# An antibody Fv against inorganic pyrophosphatase

The target was inorganic pyrophosphatase from Actinomycetes: MWEQANSLVGDAEIVIDRPAGTPHPKVSSFIYRLDYGFLSGTQGGDGEGIDVWVGSSPARTVSAVACTVDLLKRNAEVKFLWRCSSDEIALVEGFYAPQPQAPVVIHRPK

The starting Fv, with its heavy (H:) and light (L:) chains each numbered sequentially, was: VH: EVQLQQSGADLVKPGASVKLSCTASGFSVNDYPIHWVKQRPEQGLEWIGRIYARLDDIKYDPKFQGKATITTDTSSNTAYLQLSSLTSEDTAVYYCASLQFSRRGLKAYWGQGTSVTVSS VL: DIQMTQSPASLSASVGETVTITCRASGNIFGELAWYQQKQGKSPQLLVYSASNLADGVPSRFSGSGSGTQYSLKINSLQPEDFGSYYCQHLFIFPFTFGGGTKLEIK

Co-folded model of the target and the binder:
Amino acid sequence: MWEQANSLVGDAEIVIDRPAGTPHPKVSSFIYRLDYGFLSGTQGGDGEGIDVWVGSSPARTVSAVACTVDLLKRNAEVKFLWRCSSDEIALVEGFYAPQPQAPVVIHRPK
Amino acid sequence: EVQLQQSGADLVKPGASVKLSCTASGFSVNDYPIHWVKQRPEQGLEWIGRIYARLDDIKYDPKFQGKATITTDTSSNTAYLQLSSLTSEDTAVYYCASLQFSRRGLKAYWGQGTSVTVSS
Amino acid sequence: DIQMTQSPASLSASVGETVTITCRASGNIFGELAWYQQKQGKSPQLLVYSASNLADGVPSRFSGSGSGTQYSLKINSLQPEDFGSYYCQHLFIFPFTFGGGTKLEIK
């Protein structure tokens, strides 16, 4: 699973559409603390590109996966945390913590 | 508004190197990828590679590994293509382009091309 | 790596005719295909993205279709400004390779 995830993200065009420091489009108090976007050429649970958070670690790996369930959309998604340190994973968790559909974050095994 | 301005034509000798420039206006080369494309006389387009400086990510077609080196200088908002060990096969027009995906679209911006002639 | 095979390499047609250009991918590209037009001496311009979506400003006489490994560009009722070269490019996984091109000439 983790090697397939590394290949999927590593071979895709990453598109940053929510740069770090910008507010969430619907709830302006939620600030993206890392670059956030999607993988062009992939399909997520909603049929659109798979979402990705991008950190600054030199290791080009998927560091963690965020799994979400959205009851309003009746949708479940997997979001990749690419090149994220443990501190950066914590920033992603903090972004979701006040939201009603806070994800389960699964860390890459050592 | 968005434009990619490329450096002028170059006449070079075999075995030399050349460095082509592509200066963006209307966006930062740090924030959007820059692709390089080769077109030999009366022939088709060949994808060389692309740099996405914000992500520190450079991809090349294997055919151009060792031939081409793509870099950026964010302070001048310029991408570069360096071609080494030039031969007659490198005589071509070289384009830079920015392929800017959104979730429901794609915008493509192309430079005007730079002609490189390798004379024997 | 995915290779694109484009056909025909050249095509002669008259104003008002309908033409179809095809690209075949060596593996599934899941609709991640762009079409470009290049007029003599000019840079390429995007016509179609995601196999079937027209880029802004592209006339409705252009249409793209296909899925999997088989893709087509159709030009209905050719106009004088449509003559030139056409290229497909897949945008699925790196490297983003082009088809060999089709030169569309006036008959």

Every structure here was computed rather than measured, so take each effect on binding as a prediction.

## CDR-H2 and CDR-L3

We began with L to F at position H:55, where the leucine lay against target I14 and I16 and its backbone hydrogen-bonded to R83. What we got was a steep decline in predicted binding. The variant could not be placed reliably on the target, perhaps because this hydrophobic spot had no room for a rigid ring.

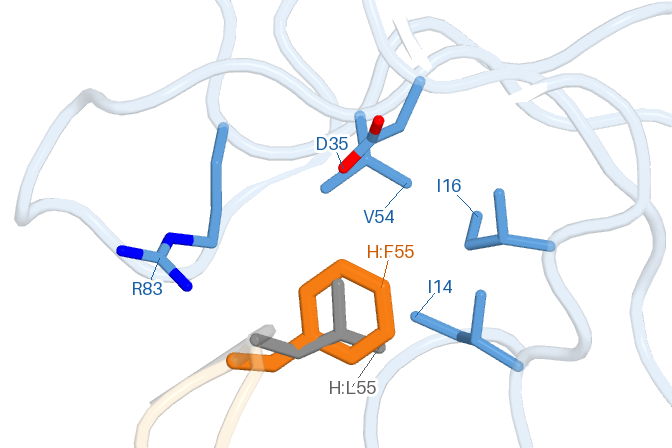
L to F at H:55 near target I14, I16 and R83, with the old side chain gray, the new one orange and target residues blue. Throughout, dashed lines are the polar contacts of just the one model drawn; the description keeps to bonds found in a majority of the models.

Next came F to L at position L:92, which rested on target G41. With this mutation, the binder likely ranked above the parent sequence, and we kept it. Leucine rested on the same glycine, so the contacts did not explain the gain.

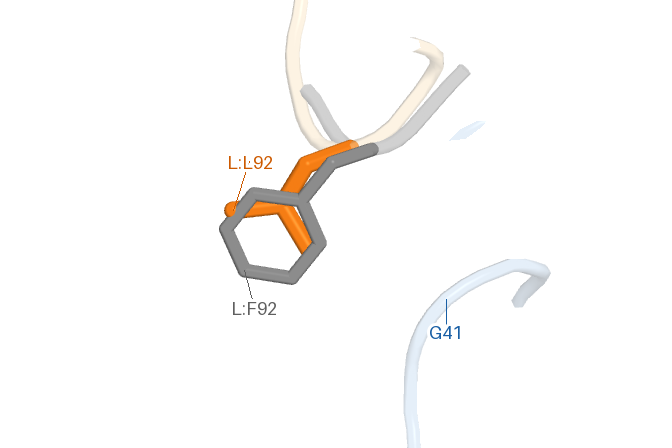
F to L at L:92 beside target G41.

The next step combined H to L at H:35, D to S at H:56, F to Y at H:101 and F to Y at L:96. H:H35 and L:F96 grazed target E13, H:D56 hydrogen-bonded to R60 through its backbone, and H:F101 covered E13, V15 and S40. Together, the mutations sharply decreased predicted affinity. The tyrosines kept their predecessors' contacts, but H:L35 made no lasting contact, H:S56 traded R60 for a brush with R83, and L:F94 lost A12. No single mutation could be blamed.

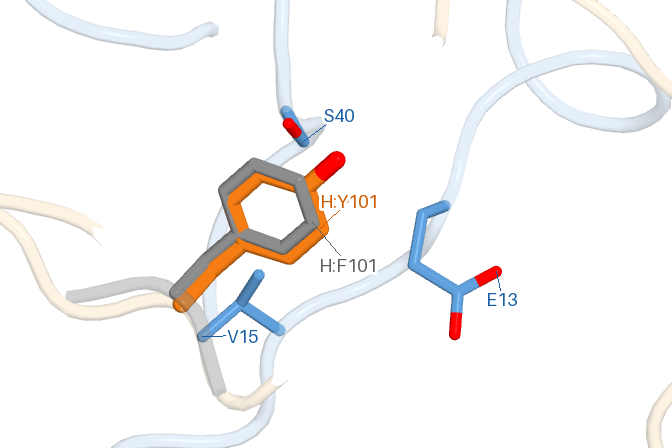
F to Y at H:101 with target E13, V15 and S40.

Then we tried F to L at position L:94. The phenylalanine lay along target D11, A12 and E13, with a backbone-to-backbone hydrogen bond to D11. When leucine was introduced, modelled binding was weakened. It only skimmed E13, and although H:Y52 gained a hold on I14, H:L55 lost I16 and H:F101 lost E13. The broad ring probably helped seat both chains.

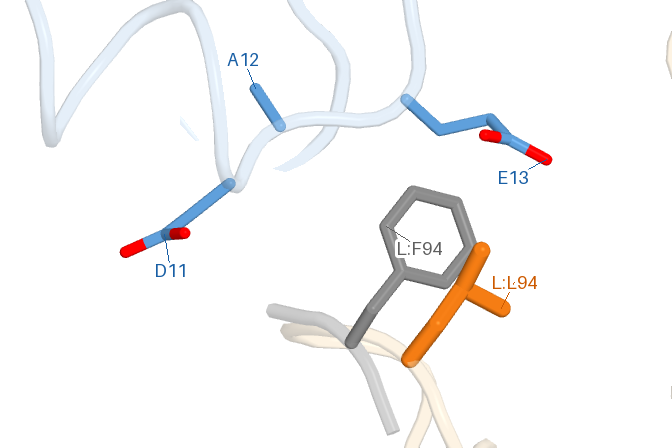
F to L at L:94 with target D11, A12 and E13.

## CDR-H3 and the charged contacts

We turned to R to A at position H:103. This arginine formed salt bridges with target D17 and D51 and leaned on F38. Alanine brought a large decline in predicted binding. No dependable complex emerged, which suggested that the arginine was an anchor: a methyl group offers neither its charge nor its reach.

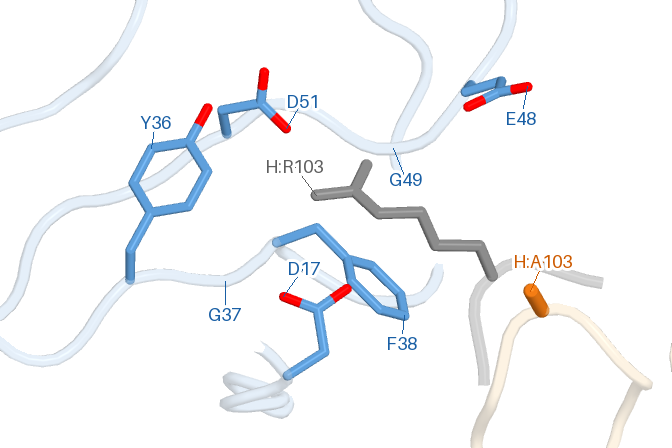
R to A at H:103, overlaid on the parent's pose, near target D17, F38 and D51.

The following step made R to D at H:50, R to H at H:104, L to W at L:92 and F to K at L:94. The arginines paired with target E13 and E48, respectively, while L:L92 met G41 and L:F94 lined D11 to E13. With these mutations, the binder likely ranked far below the parent sequence. Its placement was uncertain. An acid facing E13 and the loss of the L:94 ring were both plausible causes.

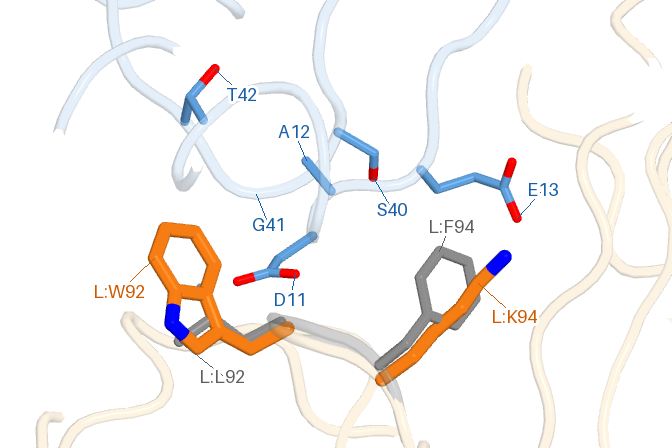
F to K at L:94 and L to W at L:92, overlaid on the parent's pose, near target D11, A12, E13 and G41.

Another set was R to D at H:54, F to E at H:101, L to V at L:92 and I to R at L:93. H:R54 bridged to target D35, H:F101 covered E13, V15 and S40, L:L92 touched G41, and L:I93 touched D11. These mutations greatly decreased computed affinity. The model found no convincing arrangement. New acids near D35 and E13 may have been repelled, though neither was tested alone.

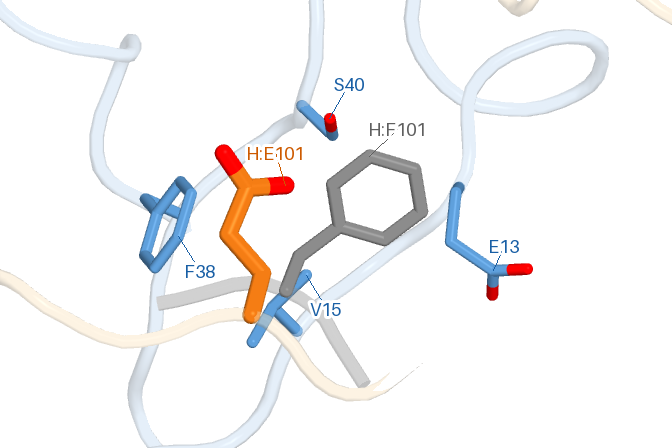
F to E at H:101, overlaid on the parent's pose, with target E13, V15, F38 and S40.

We then combined R to P at H:50, L to M at H:55, I to P at L:93 and F to Y at L:94. The old residues held target E13, the I14 and I16 patch with R83, D11, and the D11 to E13 stretch, respectively. When these went into the parent sequence, predicted binding was severely weakened. Again the docking was unresolved. Proline removed the charge facing E13, and either proline might have distorted the backbone, but the effects could not be separated.

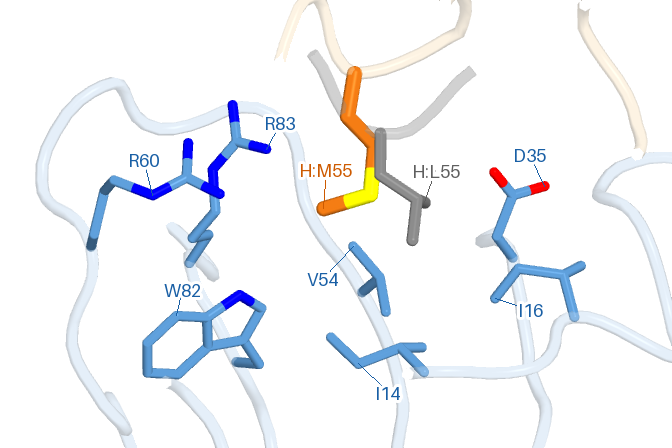
L to M at H:55, overlaid on the parent's pose, near target I14, I16 and R83.

## Around target D11, E13, F38 and G41

Next was I to K at position L:93, which sat against target D11. What we got was an improvement in predicted binding, and lysine joined the parent sequence. It lay against D11 too, with no salt bridge seen. A positive charge near this acidic surface may simply have been more suitable than a hydrophobic group.

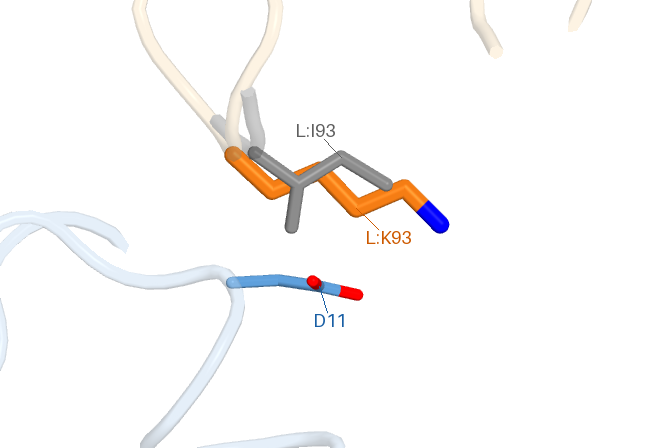
I to K at L:93 beside target D11.

Then came S to T at position H:102, which just reached target F38. With threonine, the binder likely ranked alongside the parent sequence, which stayed as it was. The contact remained marginal, so the added methyl apparently had little to do.

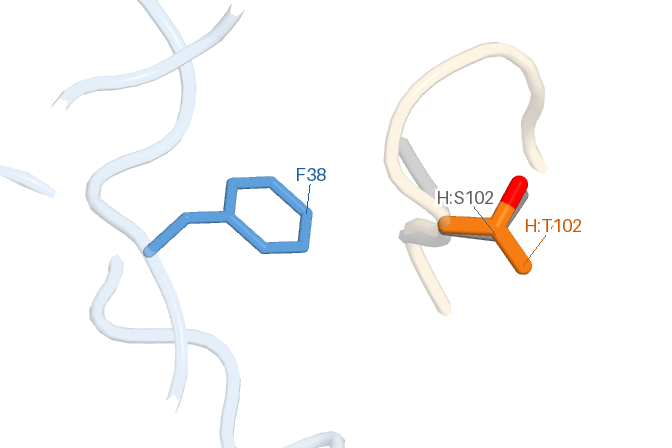
S to T at H:102 beside target F38.

That mutation returned with Y to N at H:52, G to S at H:105 and E to N at L:32. H:Y52 brushed target E13, I14 and I16, H:S102 brushed F38, H:G105 had no stable contact, and L:E32 rested on G41. The combination increased predicted affinity, and all four were carried forward. H:N52 hydrogen-bonded to E13 and L:F94 gained packing against D11, while L:N32 and L:L92 eased away from G41. Positions H:102 and H:105 made no new contacts. The new bond or the removal of an acid could have helped, but neither was isolated.

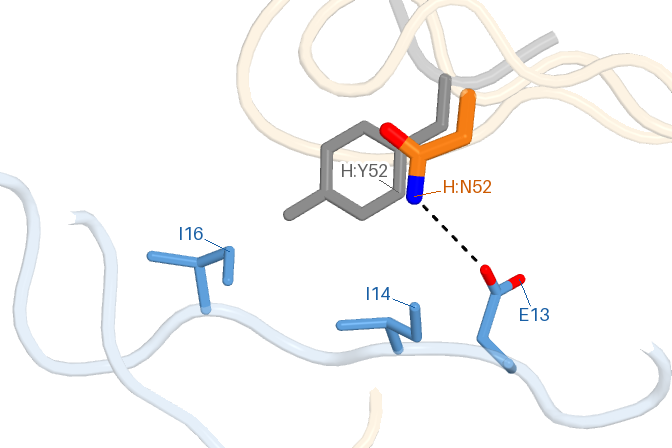
Y to N at H:52 with target E13, I14 and I16.

We followed with F to T at position L:96, at the fringe of target E13. When threonine was introduced, modelled binding was essentially unchanged, and we did not keep it. That faint contact vanished, as did the packing of L:F94 on D11, so both seemed dispensable.

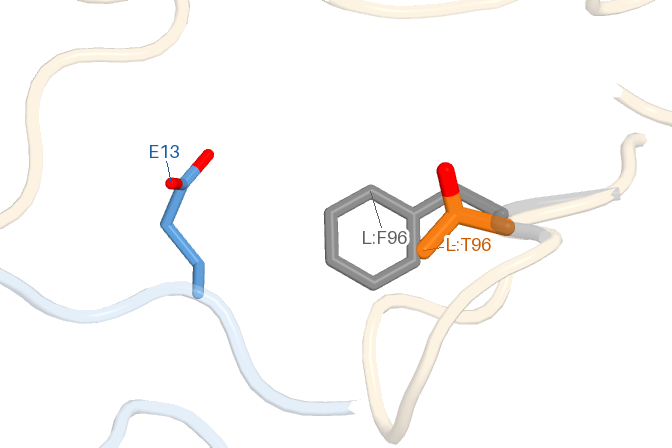
F to T at L:96 near target E13.

Next was L to T at position L:92, now only grazing target S40 and G41. We got no real shift in predicted binding, and leucine stayed. Threonine grazed the same residues, and L:N32 gained a hydrogen bond to the G41 backbone. This edge apparently tolerated a small polar group.

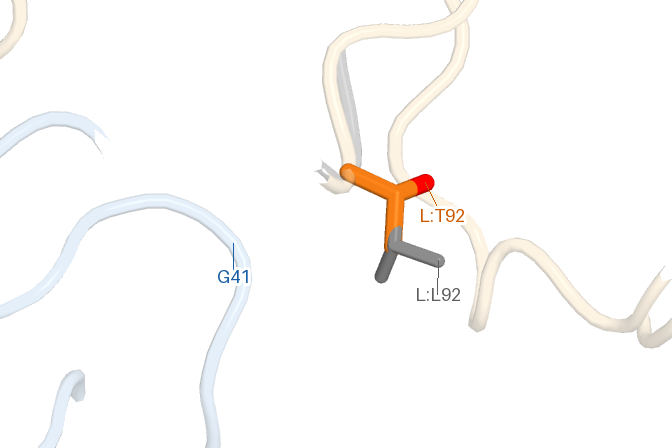
L to T at L:92 beside target G41.

## CDR-H2 and its neighbours

The next step joined N to Y at H:30, N to F at H:52, K to R at H:107 and F to Y at L:96. H:N52 hydrogen-bonded to target E13, L:F96 skimmed it, and the others had no persistent contact. The binder likely ranked level with the parent sequence, which we retained. H:F52 only brushed E13, I14 and I16, and the other contacts were as before. The asparagine's bond therefore looked inessential, unless another mutation compensated.

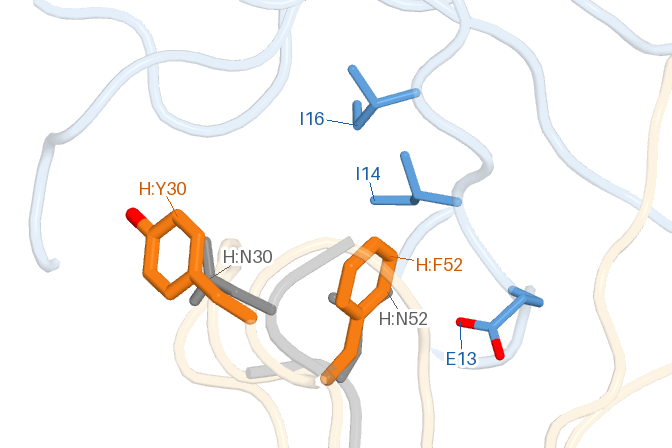
N to F at H:52 and N to Y at H:30, with target E13, I14 and I16.

Then we made R to K at H:50, R to K at H:54, D to E at H:56 and L to R at L:91. The heavy-chain residues formed salt bridges with target E13, D35 and R60, respectively, and L:L91 just reached G41. The mutations decreased computed affinity. H:K54 kept D35, and H:E56 moved its salt bridge to R83. H:K50 and H:N52 let go of E13, which L:R91, H:H35 and L:F96 engaged instead. Preserving the heavy-chain charges was not enough, perhaps because their geometry mattered too.

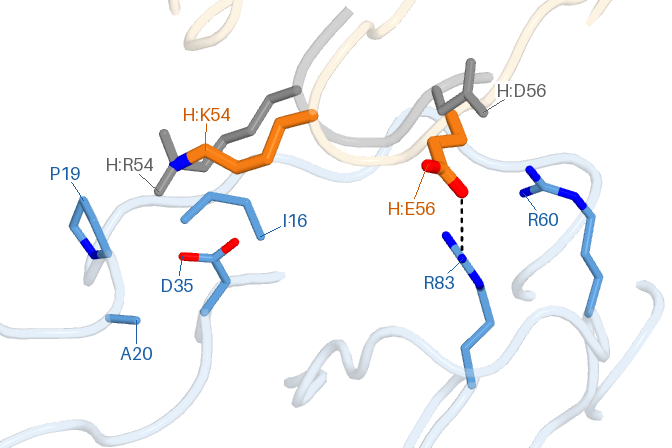
R to K at H:54 and D to E at H:56, with target D35, R60 and R83.

We also tried D to W at position H:56, which held target R60 by a salt bridge and a backbone hydrogen bond. When tryptophan was introduced, predicted binding was about the same, and the parent sequence stood. Only the backbone bond survived, suggesting that the charge pair contributed little.

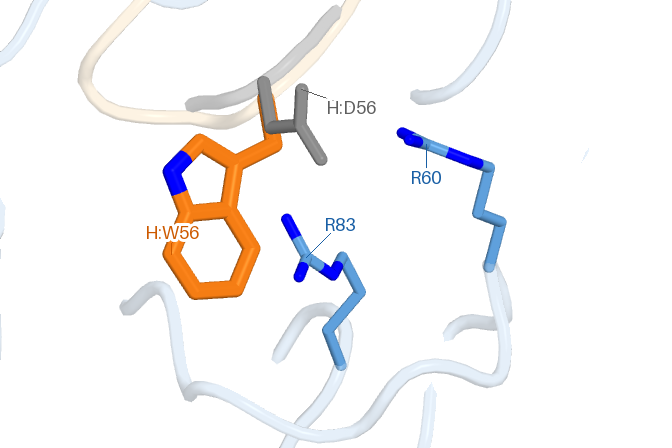
D to W at H:56 with target R60 and R83.

## The whole interface

The best design carried F to L at L:92, I to K at L:93, E to N at L:32, Y to N at H:52, S to T at H:102 and G to S at H:105. It was predicted to bind far better than the start, with a confidently modelled interface.

Its sequence was: VH: EVQLQQSGADLVKPGASVKLSCTASGFSVNDYPIHWVKQRPEQGLEWIGRINARLDDIKYDPKFQGKATITTDTSSNTAYLQLSSLTSEDTAVYYCASLQFTRRSLKAYWGQGTSVTVSS VL: DIQMTQSPASLSASVGETVTITCRASGNIFGNLAWYQQKQGKSPQLLVYSASNLADGVPSRFSGSGSGTQYSLKINSLQPEDFGSYYCQHLLKFPFTFGGGTKLEIK

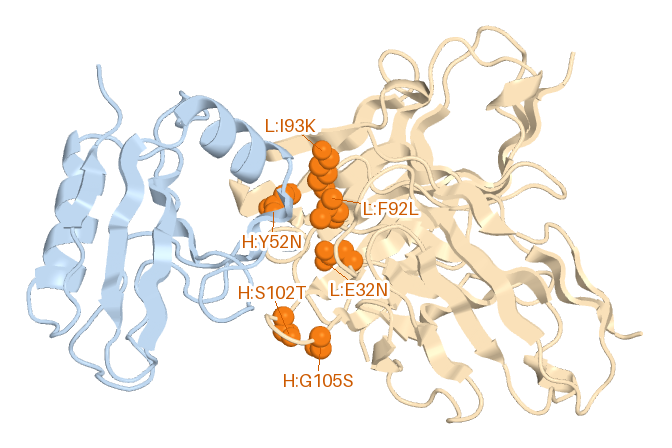
The final complex, with the target pale blue, the binder pale orange and side chains that differ from the start as orange spheres.

So what did this target want? The predictions favored positive side chains facing its acids, most clearly arginine at H:103 for D17 and D51, and lysine at L:93 beside D11. Arginines at H:50, H:54 and H:104 served E13, D35 and E48, though these were only mutated in groups.

Between the charges, the models favored a close fit: leucine at H:55 against target I14 and I16, phenylalanine at L:94 along D11 to E13, and probably phenylalanine at H:101 over V15. Leucine beat phenylalanine at L:92, where threonine later did as well, while H:56, H:102 and L:96 tolerated the single mutations tried.

The predictions argued against truncating H:R103, putting phenylalanine at H:55 or replacing the L:F94 ring with leucine. With less certainty, they also argued against prolines at contact positions and acids facing the target's own acids.